# Designing a minibinder against an ACT domain-containing protein

The target was an ACT domain-containing protein from Thermodesulfobacteriota, and the sequence used may represent a single domain of it. Its site comprised an extended N-terminal segment and a neighboring surface of strands and loops.

Target sequence: MPRIIRINDFYLEAVPEGHLLLIQSDDRPGVIGLIGTTLGRHDININSMQVGQKYHGRKNIILLSTGSRVGKEALEELIGLSQVDSVRTIEL

Starting minibinder, 91 residues: MKTLRIEIVTFEFDGRLEAELEVYVDDEDGRPVFAFSFSEEDLNLDEDRLDEIVREFLEALEEEDFESGEFEEFLRKALKIAVVLFWEFRR

In silico complex, binder last:
Amino acid sequence: MPRIIRINDFYLEAVPEGHLLLIQSDDRPGVIGLIGTTLGRHDININSMQVGQKYHGRKNIILLSTGSRVGKEALEELIGLSQVDSVRTIEL
Amino acid sequence: MKTLRIEIVTFEFDGRLEAELEVYVDDEDGRPVFAFSFSEEDLNLDEDRLDEIVREFLEALEEEDFESGEFEEFLRKALKIAVVLFWEFRR
Repeated sequence: MPRIIRINDFYLEAVPEGHLLLIQSDDRPGVIGLIGTTLGRHDININSMQVGQKYHGRKNIILLSTGSRVGKEALEELIGLSQVDSVRTIEL
Repeated sequence: MKTLRIEIVTFEFDGRLEAELEVYVDDEDGRPVFAFSFSEEDLNLDEDRLDEIVREFLEALEEEDFESGEFEEFLRKALKIAVVLFWEFRR
């Protein structure tokens, strides 16, 4: 079973599939909850989530597989979160 | 059971940002069984280029006595992710 185990200095174990979000964010309490709440307001289910942490860092990479495509409105809300540095969609 | 582990790394070479996708076997910290480096000219990977890279990957897996079946799809996904990461880390 192939897995992505590292992206630069971020360590994770991901098997990406379907509709994917790539999020770079602060490593702070509540960030994952904000992302989940935002996606929930747009009726977007999260099928899986892998959080990659930077060793000795304050940043995370988050790979989310969603149940449906994340549209422009949801993306703009995610990008608007102060703790979120970037959001990209990848259709696999 | 053996698994393939993929690392995606970006780095600067000769003043240009490059990315490398490396495939390792299980818990080994040795050399990758497959590595592909790409640069800005590869940012618009089309189907023909993806097919070429995947074919090289599958040949490497056959040399390591792995069954290559569903790894093709995974490599395509990993390459797509690597392209996005290349853009994100380039800024």

All structures were predicted, and every binding outcome was computed from their interfaces rather than measured.

In the starting model, binder strand 1 formed backbone hydrogen bonds with target R3, I5, R6 and N8. Binder helix 2 lay across target residues including P16, L20, L22, R88 and I90. Each mutant was made from, and compared with, the best design so far, called the current lead.

## Helix 2 and the strand pairing

The first mutant combined K to R at position 80 with V to D at position 84, and predicted affinity decreased sharply. In helix 2, K80 had touched target L92, and V84 had rested on target R88 and I90. The mutant could not be placed reliably. Burying a carboxylate beside isoleucine may have been costly, but the mutations were not tested separately.

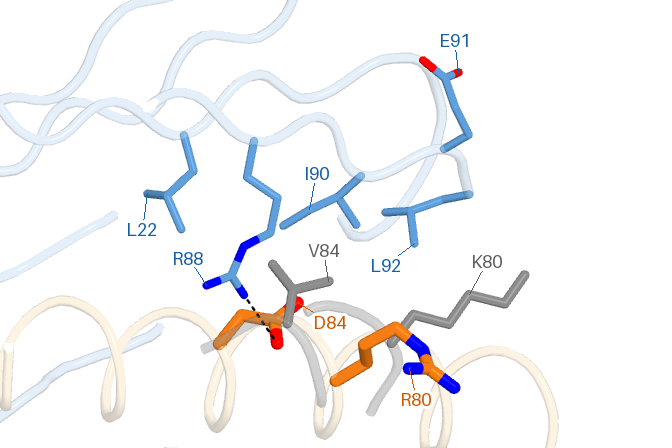
K to R at position 80 and V to D at position 84, with old side chains gray, new ones orange, and target residues including R88, I90 and L92 blue. The close-ups each come from a single predicted structure, whose polar contacts are dashed; a bond that most other predictions lack is treated as absent in the text.

I to S at position 81 was strongly disfavored by the calculation. This helix residue had sat against target P16, L20 and I90, and no dependable binding mode emerged without it. Small, polar serine probably left that hydrophobic patch unfilled.

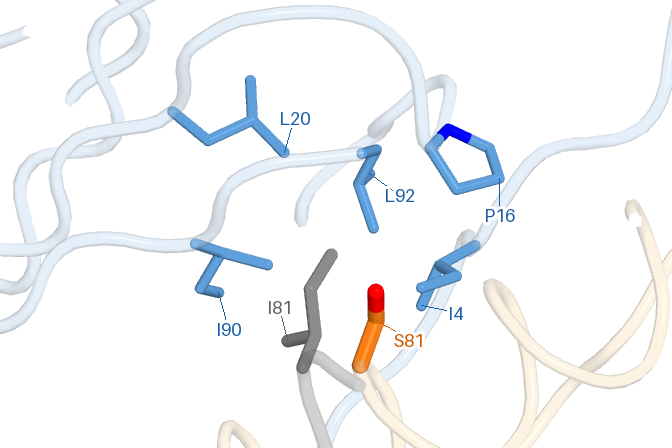
I to S at position 81, near target P16, L20 and I90.

R to V at position 5, together with E to N at position 88, came out behind in the prediction. Binder R5 had touched target I5, close to the like charge of target R3. Binder E88 had made a hydrogen bond to target S86 and a salt bridge to target R88. Losing that bridge might have mattered, but the new arrangement was uncertain and either mutation could have been responsible.

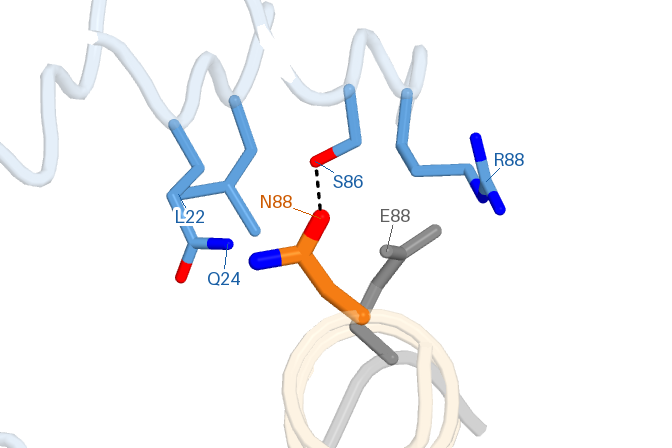
E to N at position 88, near target S86 and R88.

L to Q at position 85 left predicted binding about the same, and the current lead stayed. The helix leucine had contacted target I7 and L22. Glutamine kept only the former, while binder I8 also reached target I7. The position apparently tolerated a polar side chain of similar size.

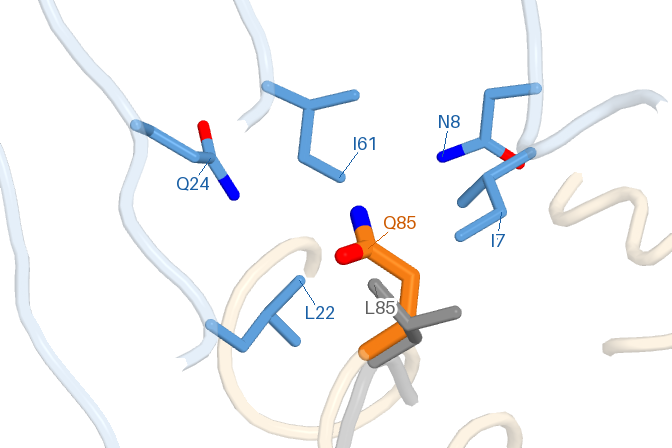
L to Q at position 85, beside target I7 and L22.

With E to P at position 7 and F to V at position 11, the modelled interface deteriorated. In strand 1, E7 had lain against target I5 and formed a salt bridge with target R6, whereas F11 had no consistent target contact. The mutant's placement was unreliable. Proline lacks a backbone NH and may have disturbed the strand, though its effect was not isolated.

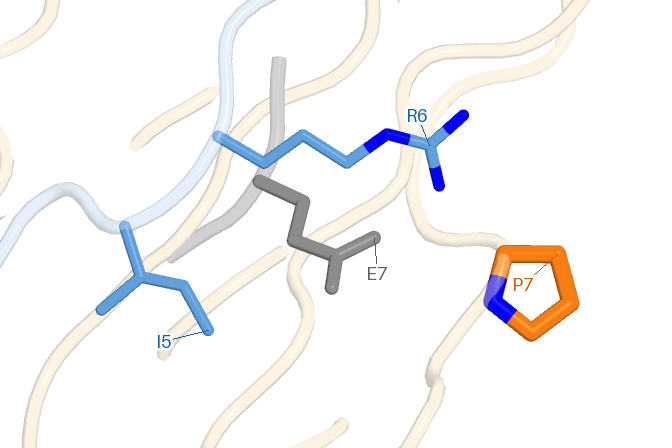
E to P at position 7, overlaid on the earlier design's pose beside target I5 and R6.

K to M at position 77 plus I to Y at position 81 was predicted to weaken binding greatly. Binder K77 had touched target L92, and binder I81 had occupied the patch around target L20. No trustworthy complex resulted. Tyrosine may have been too bulky where serine had seemed too small, although the methionine could also have contributed.

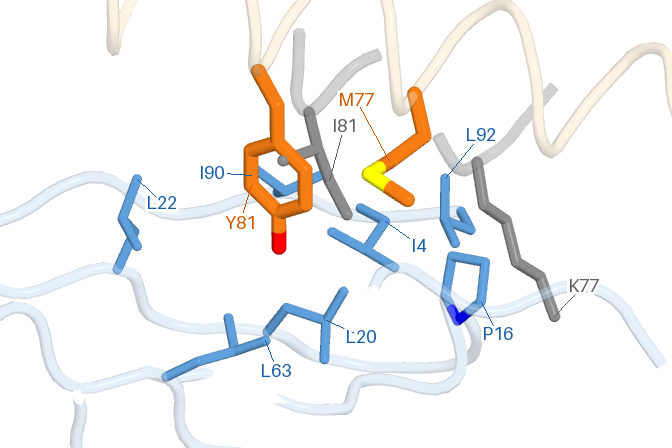
K to M at position 77 and I to Y at position 81, near target P16, L20, I90 and L92.

## The start of strand 1

I to V at position 6 increased predicted affinity, and this mutant became the current lead. Like isoleucine, valine contacted target I4 and made backbone hydrogen bonds with target R3 and I5. Elsewhere, binder K77 gained contact with target P16, and binder L4 lost contact with target P2. The smaller side chain may have eased the fit, but its unchanged contacts offered no clear explanation.

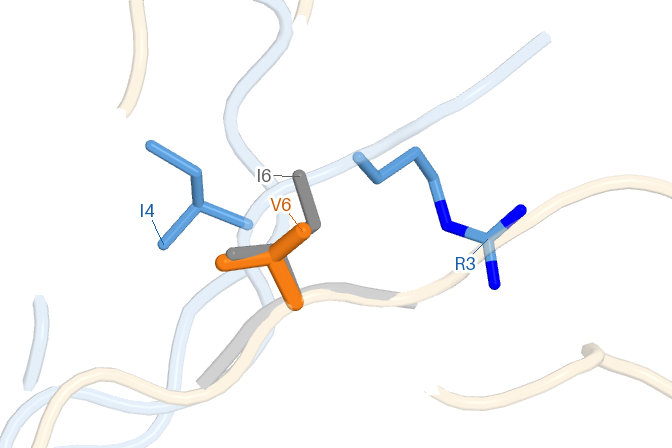
I to V at position 6, beside target R3 and I4.

The calculation disfavored L to V at position 4. Valine kept the backbone hydrogen bond with target R3 and added contact with target P2. However, binder T3 lost its hydrogen bond and packing with target M1, and binder K77 left target P16. Those losses plausibly outweighed the local gain.

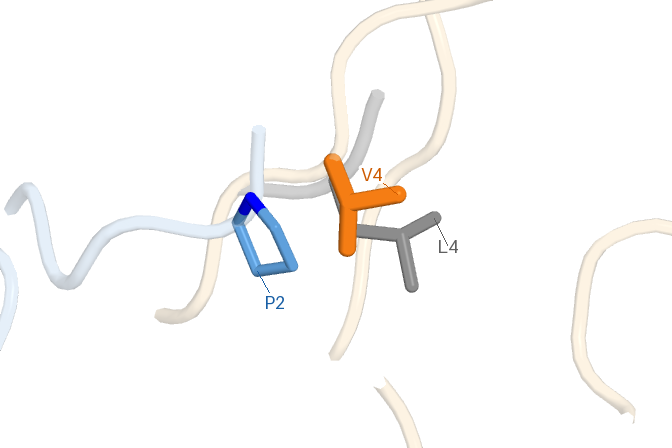
L to V at position 4, beside target P2.

## The C-terminal end of helix 2

E to F at position 88 came out about level in the prediction and was not kept. Glutamate's salt bridge to target R88 gave way to a ring touching target L22, I23, Q24, I61, S86, V87 and R88. The broader packing may only have offset the lost charge pair.

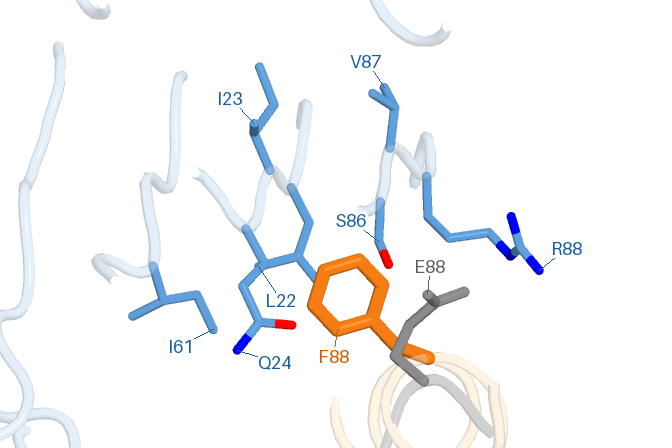
E to F at position 88, among target L22, Q24, I61 and R88.

F to V at position 66 with E to M at position 88 was predicted to strengthen binding, and both mutations entered the current lead. Position 66, in a loop, had no persistent target contact before or after. Methionine replaced the salt bridge with packing against target L22, I23, Q24 and R88, while binder I81 reached target I4 and binder V84 reached target L22. A few contacts elsewhere were lost. A flexible hydrophobic chain may have suited this surface better than a rigid ring, but the credit belonged to the pair.

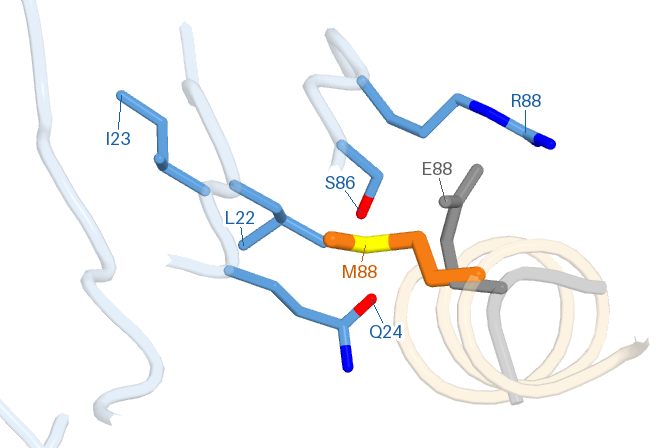
E to M at position 88, among target L22, I23, Q24 and R88.

The mutant carrying W to D at position 87 and F to V at position 89 fell far behind in the prediction. Binder W87 had only grazed target R88, and aspartate formed a salt bridge there. Binder F89 had nestled against target I7, F10 and I61, whereas valine merely brushed target N8 and Q24. The bridge seemingly could not repay the removal of two aromatic side chains.

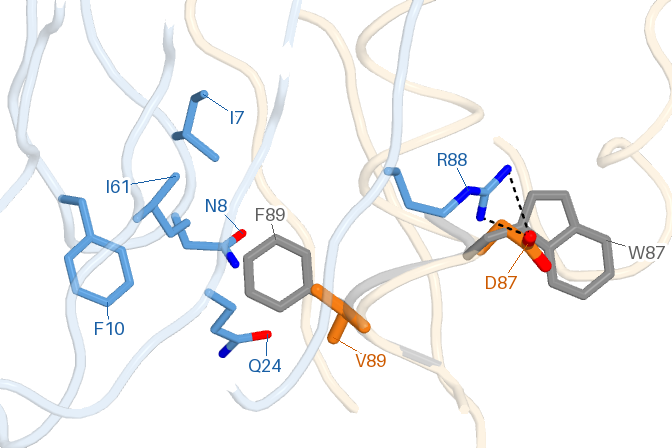
W to D at position 87 and F to V at position 89, near target I7, F10, I61 and R88.

## Along strand 1 and back to helix 2

T to R at position 3 caused a large decrease in predicted affinity. The loop threonine had hydrogen-bonded to the backbone of target M1. Arginine gave up that bond and brought its positive charge near target R3, suggesting repulsion.

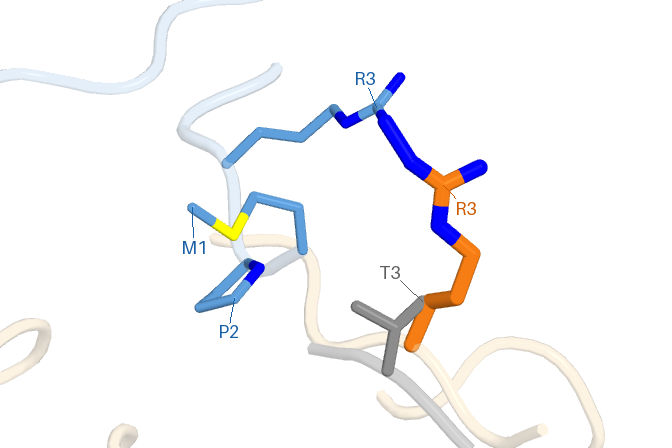
T to R at position 3, beside target M1, P2 and R3.

After I to H at position 8, the modelled interface deteriorated severely. Isoleucine had contacted target I4 while its backbone paired with target R6 and N8. Histidine touched and hydrogen-bonded to target N8 alone, and the binder shifted. Binder V6 lost its links to target R3 and I4, and binder T3 its bond to target M1. The isoleucine therefore appeared to anchor the strand.

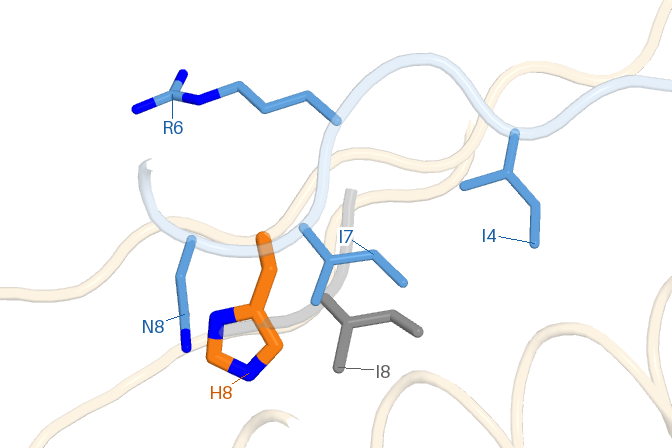
I to H at position 8, near target I4, R6 and N8.

V to L at position 9 made little difference to predicted binding and was not carried forward. Valine had scarcely reached target N8, while the longer leucine leaned on target R6. That added contact seemed to be worth little.

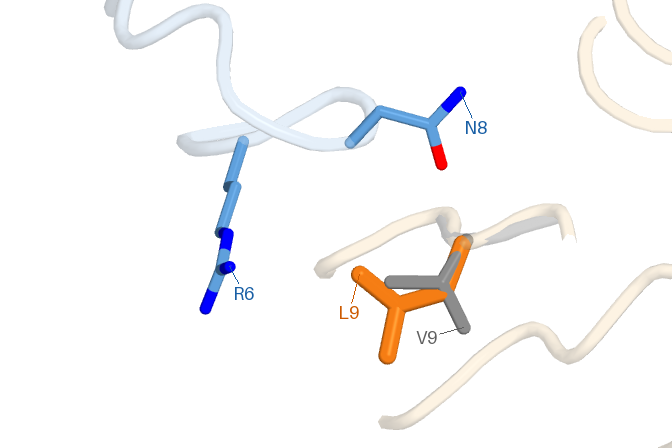
V to L at position 9, near target R6 and N8.

L to I at position 85 was favored by the calculation and joined the current lead. Both isomers contacted target I7 and L22 from helix 2. Binder T3 regained packing with target M1, and binder D26 formed a salt bridge with target R3, while binder V84, M88 and F89 lost some packing. Different branching may have adjusted how the helix sat, but the contacts did not settle the cause.

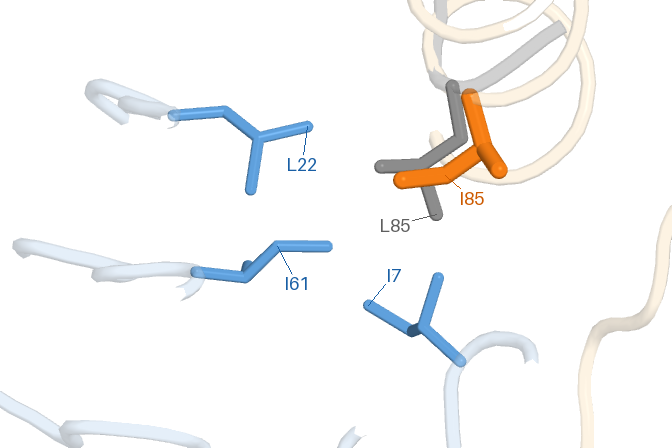
L to I at position 85, near target I7, L22 and I61.

Predicted affinity held roughly steady with E to Q at position 7, so the current lead kept glutamate. Glutamine still lay against target I5 and R6 but lacked the salt bridge to the latter. Contacts from binder I8 to target I4 and binder D26 to target R3 also disappeared. The charge at this strand position thus seemed dispensable.

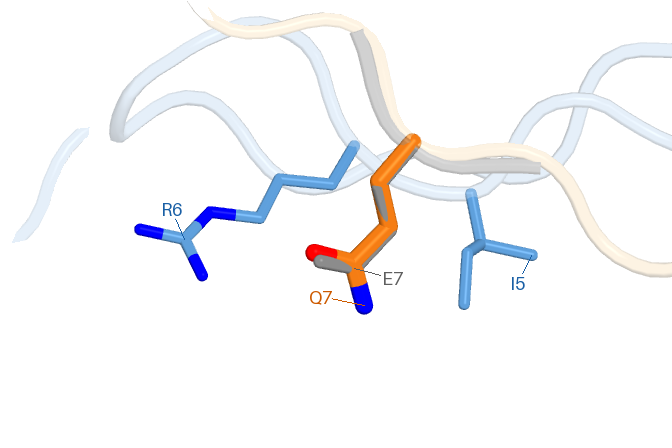
E to Q at position 7, beside target I5 and R6.

With R to L at position 5, the modelled interface improved, giving a new current lead. Arginine had by then contacted only target I5, whereas leucine touched both target R3 and I5. Binder L4 regained target P2 and binder E28 reached target I5, although the binder's D26 salt bridge and T3 packing were lost. An uncharged chain probably fitted well between the target's isoleucine and the aliphatic stem of its arginine.

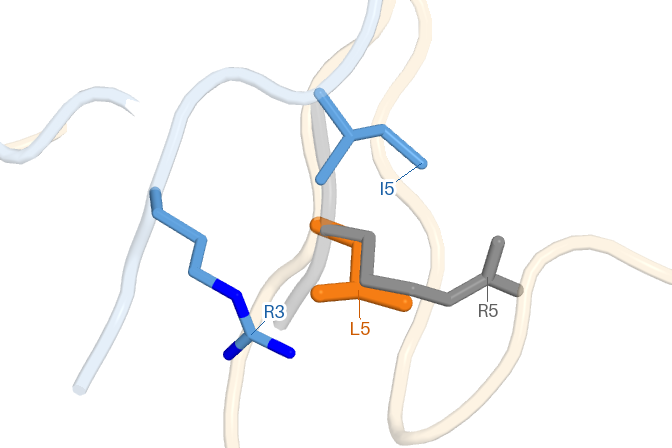
R to L at position 5, beside target R3 and I5.

F to Y at position 74 was predicted to weaken binding. From helix 2, phenylalanine had contacted target P2, R3 and P16, but tyrosine touched target M1 and P2. Accommodating the hydroxyl may have drawn the ring away from target P16.

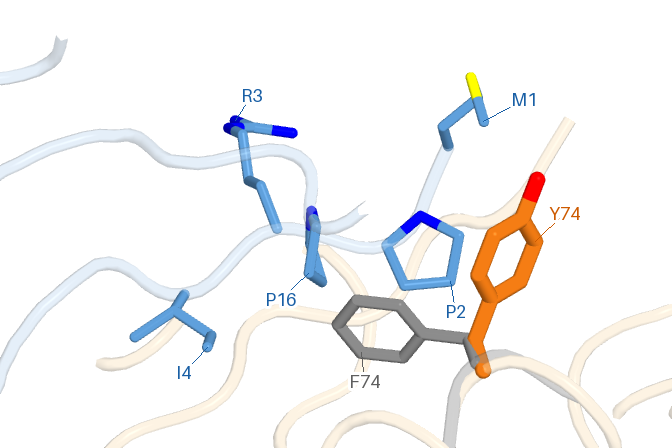
F to Y at position 74, near target M1, P2, R3 and P16.

## The whole interface

The best design overall came out far ahead of the start in the prediction. It carried R to L at position 5, I to V at position 6, F to V at position 66, L to I at position 85 and E to M at position 88.

Final sequence: MKTLLVEIVTFEFDGRLEAELEVYVDDEDGRPVFAFSFSEEDLNLDEDRLDEIVREFLEALEEEDVESGEFEEFLRKALKIAVVIFWMFRR

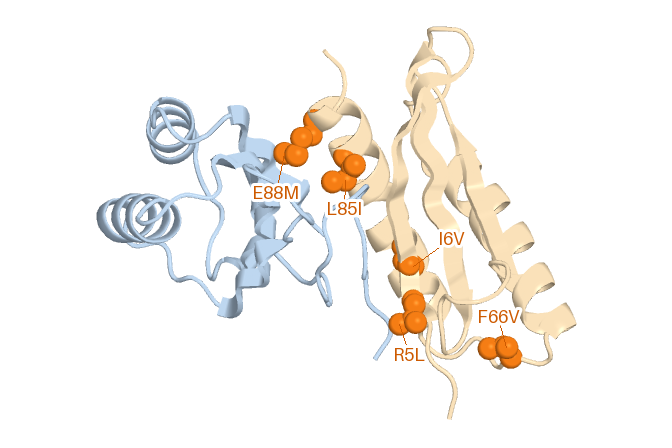
The final complex, with the target pale blue, the binder pale orange and side chains that differ from the start as orange spheres.

The predictions favored a binder strand paired with the target's N-terminal segment and lined with aliphatic residues: L4, L5, V6 and especially I8, preceded by a hydrogen-bonding T3. On binder helix 2, they favored F74 against target P2 and P16, I81 against target L20 and I90, and I85 against target I7 and L22. Hydrophobic V84, M88 and F89 completed that face of the binder, though their support came from paired mutations.

The calculation disfavored a positive charge at binder position 3, valine at 4, histidine at 8, tyrosine at 74 and serine at 81. Paired mutations also cast doubt on proline at 7, tyrosine at 81, aspartate at 84 and removal of the aromatics at 87 and 89. Overall, predicted binding appeared to depend more on intact strand pairing and well-fitted hydrophobic side chains than on salt bridges.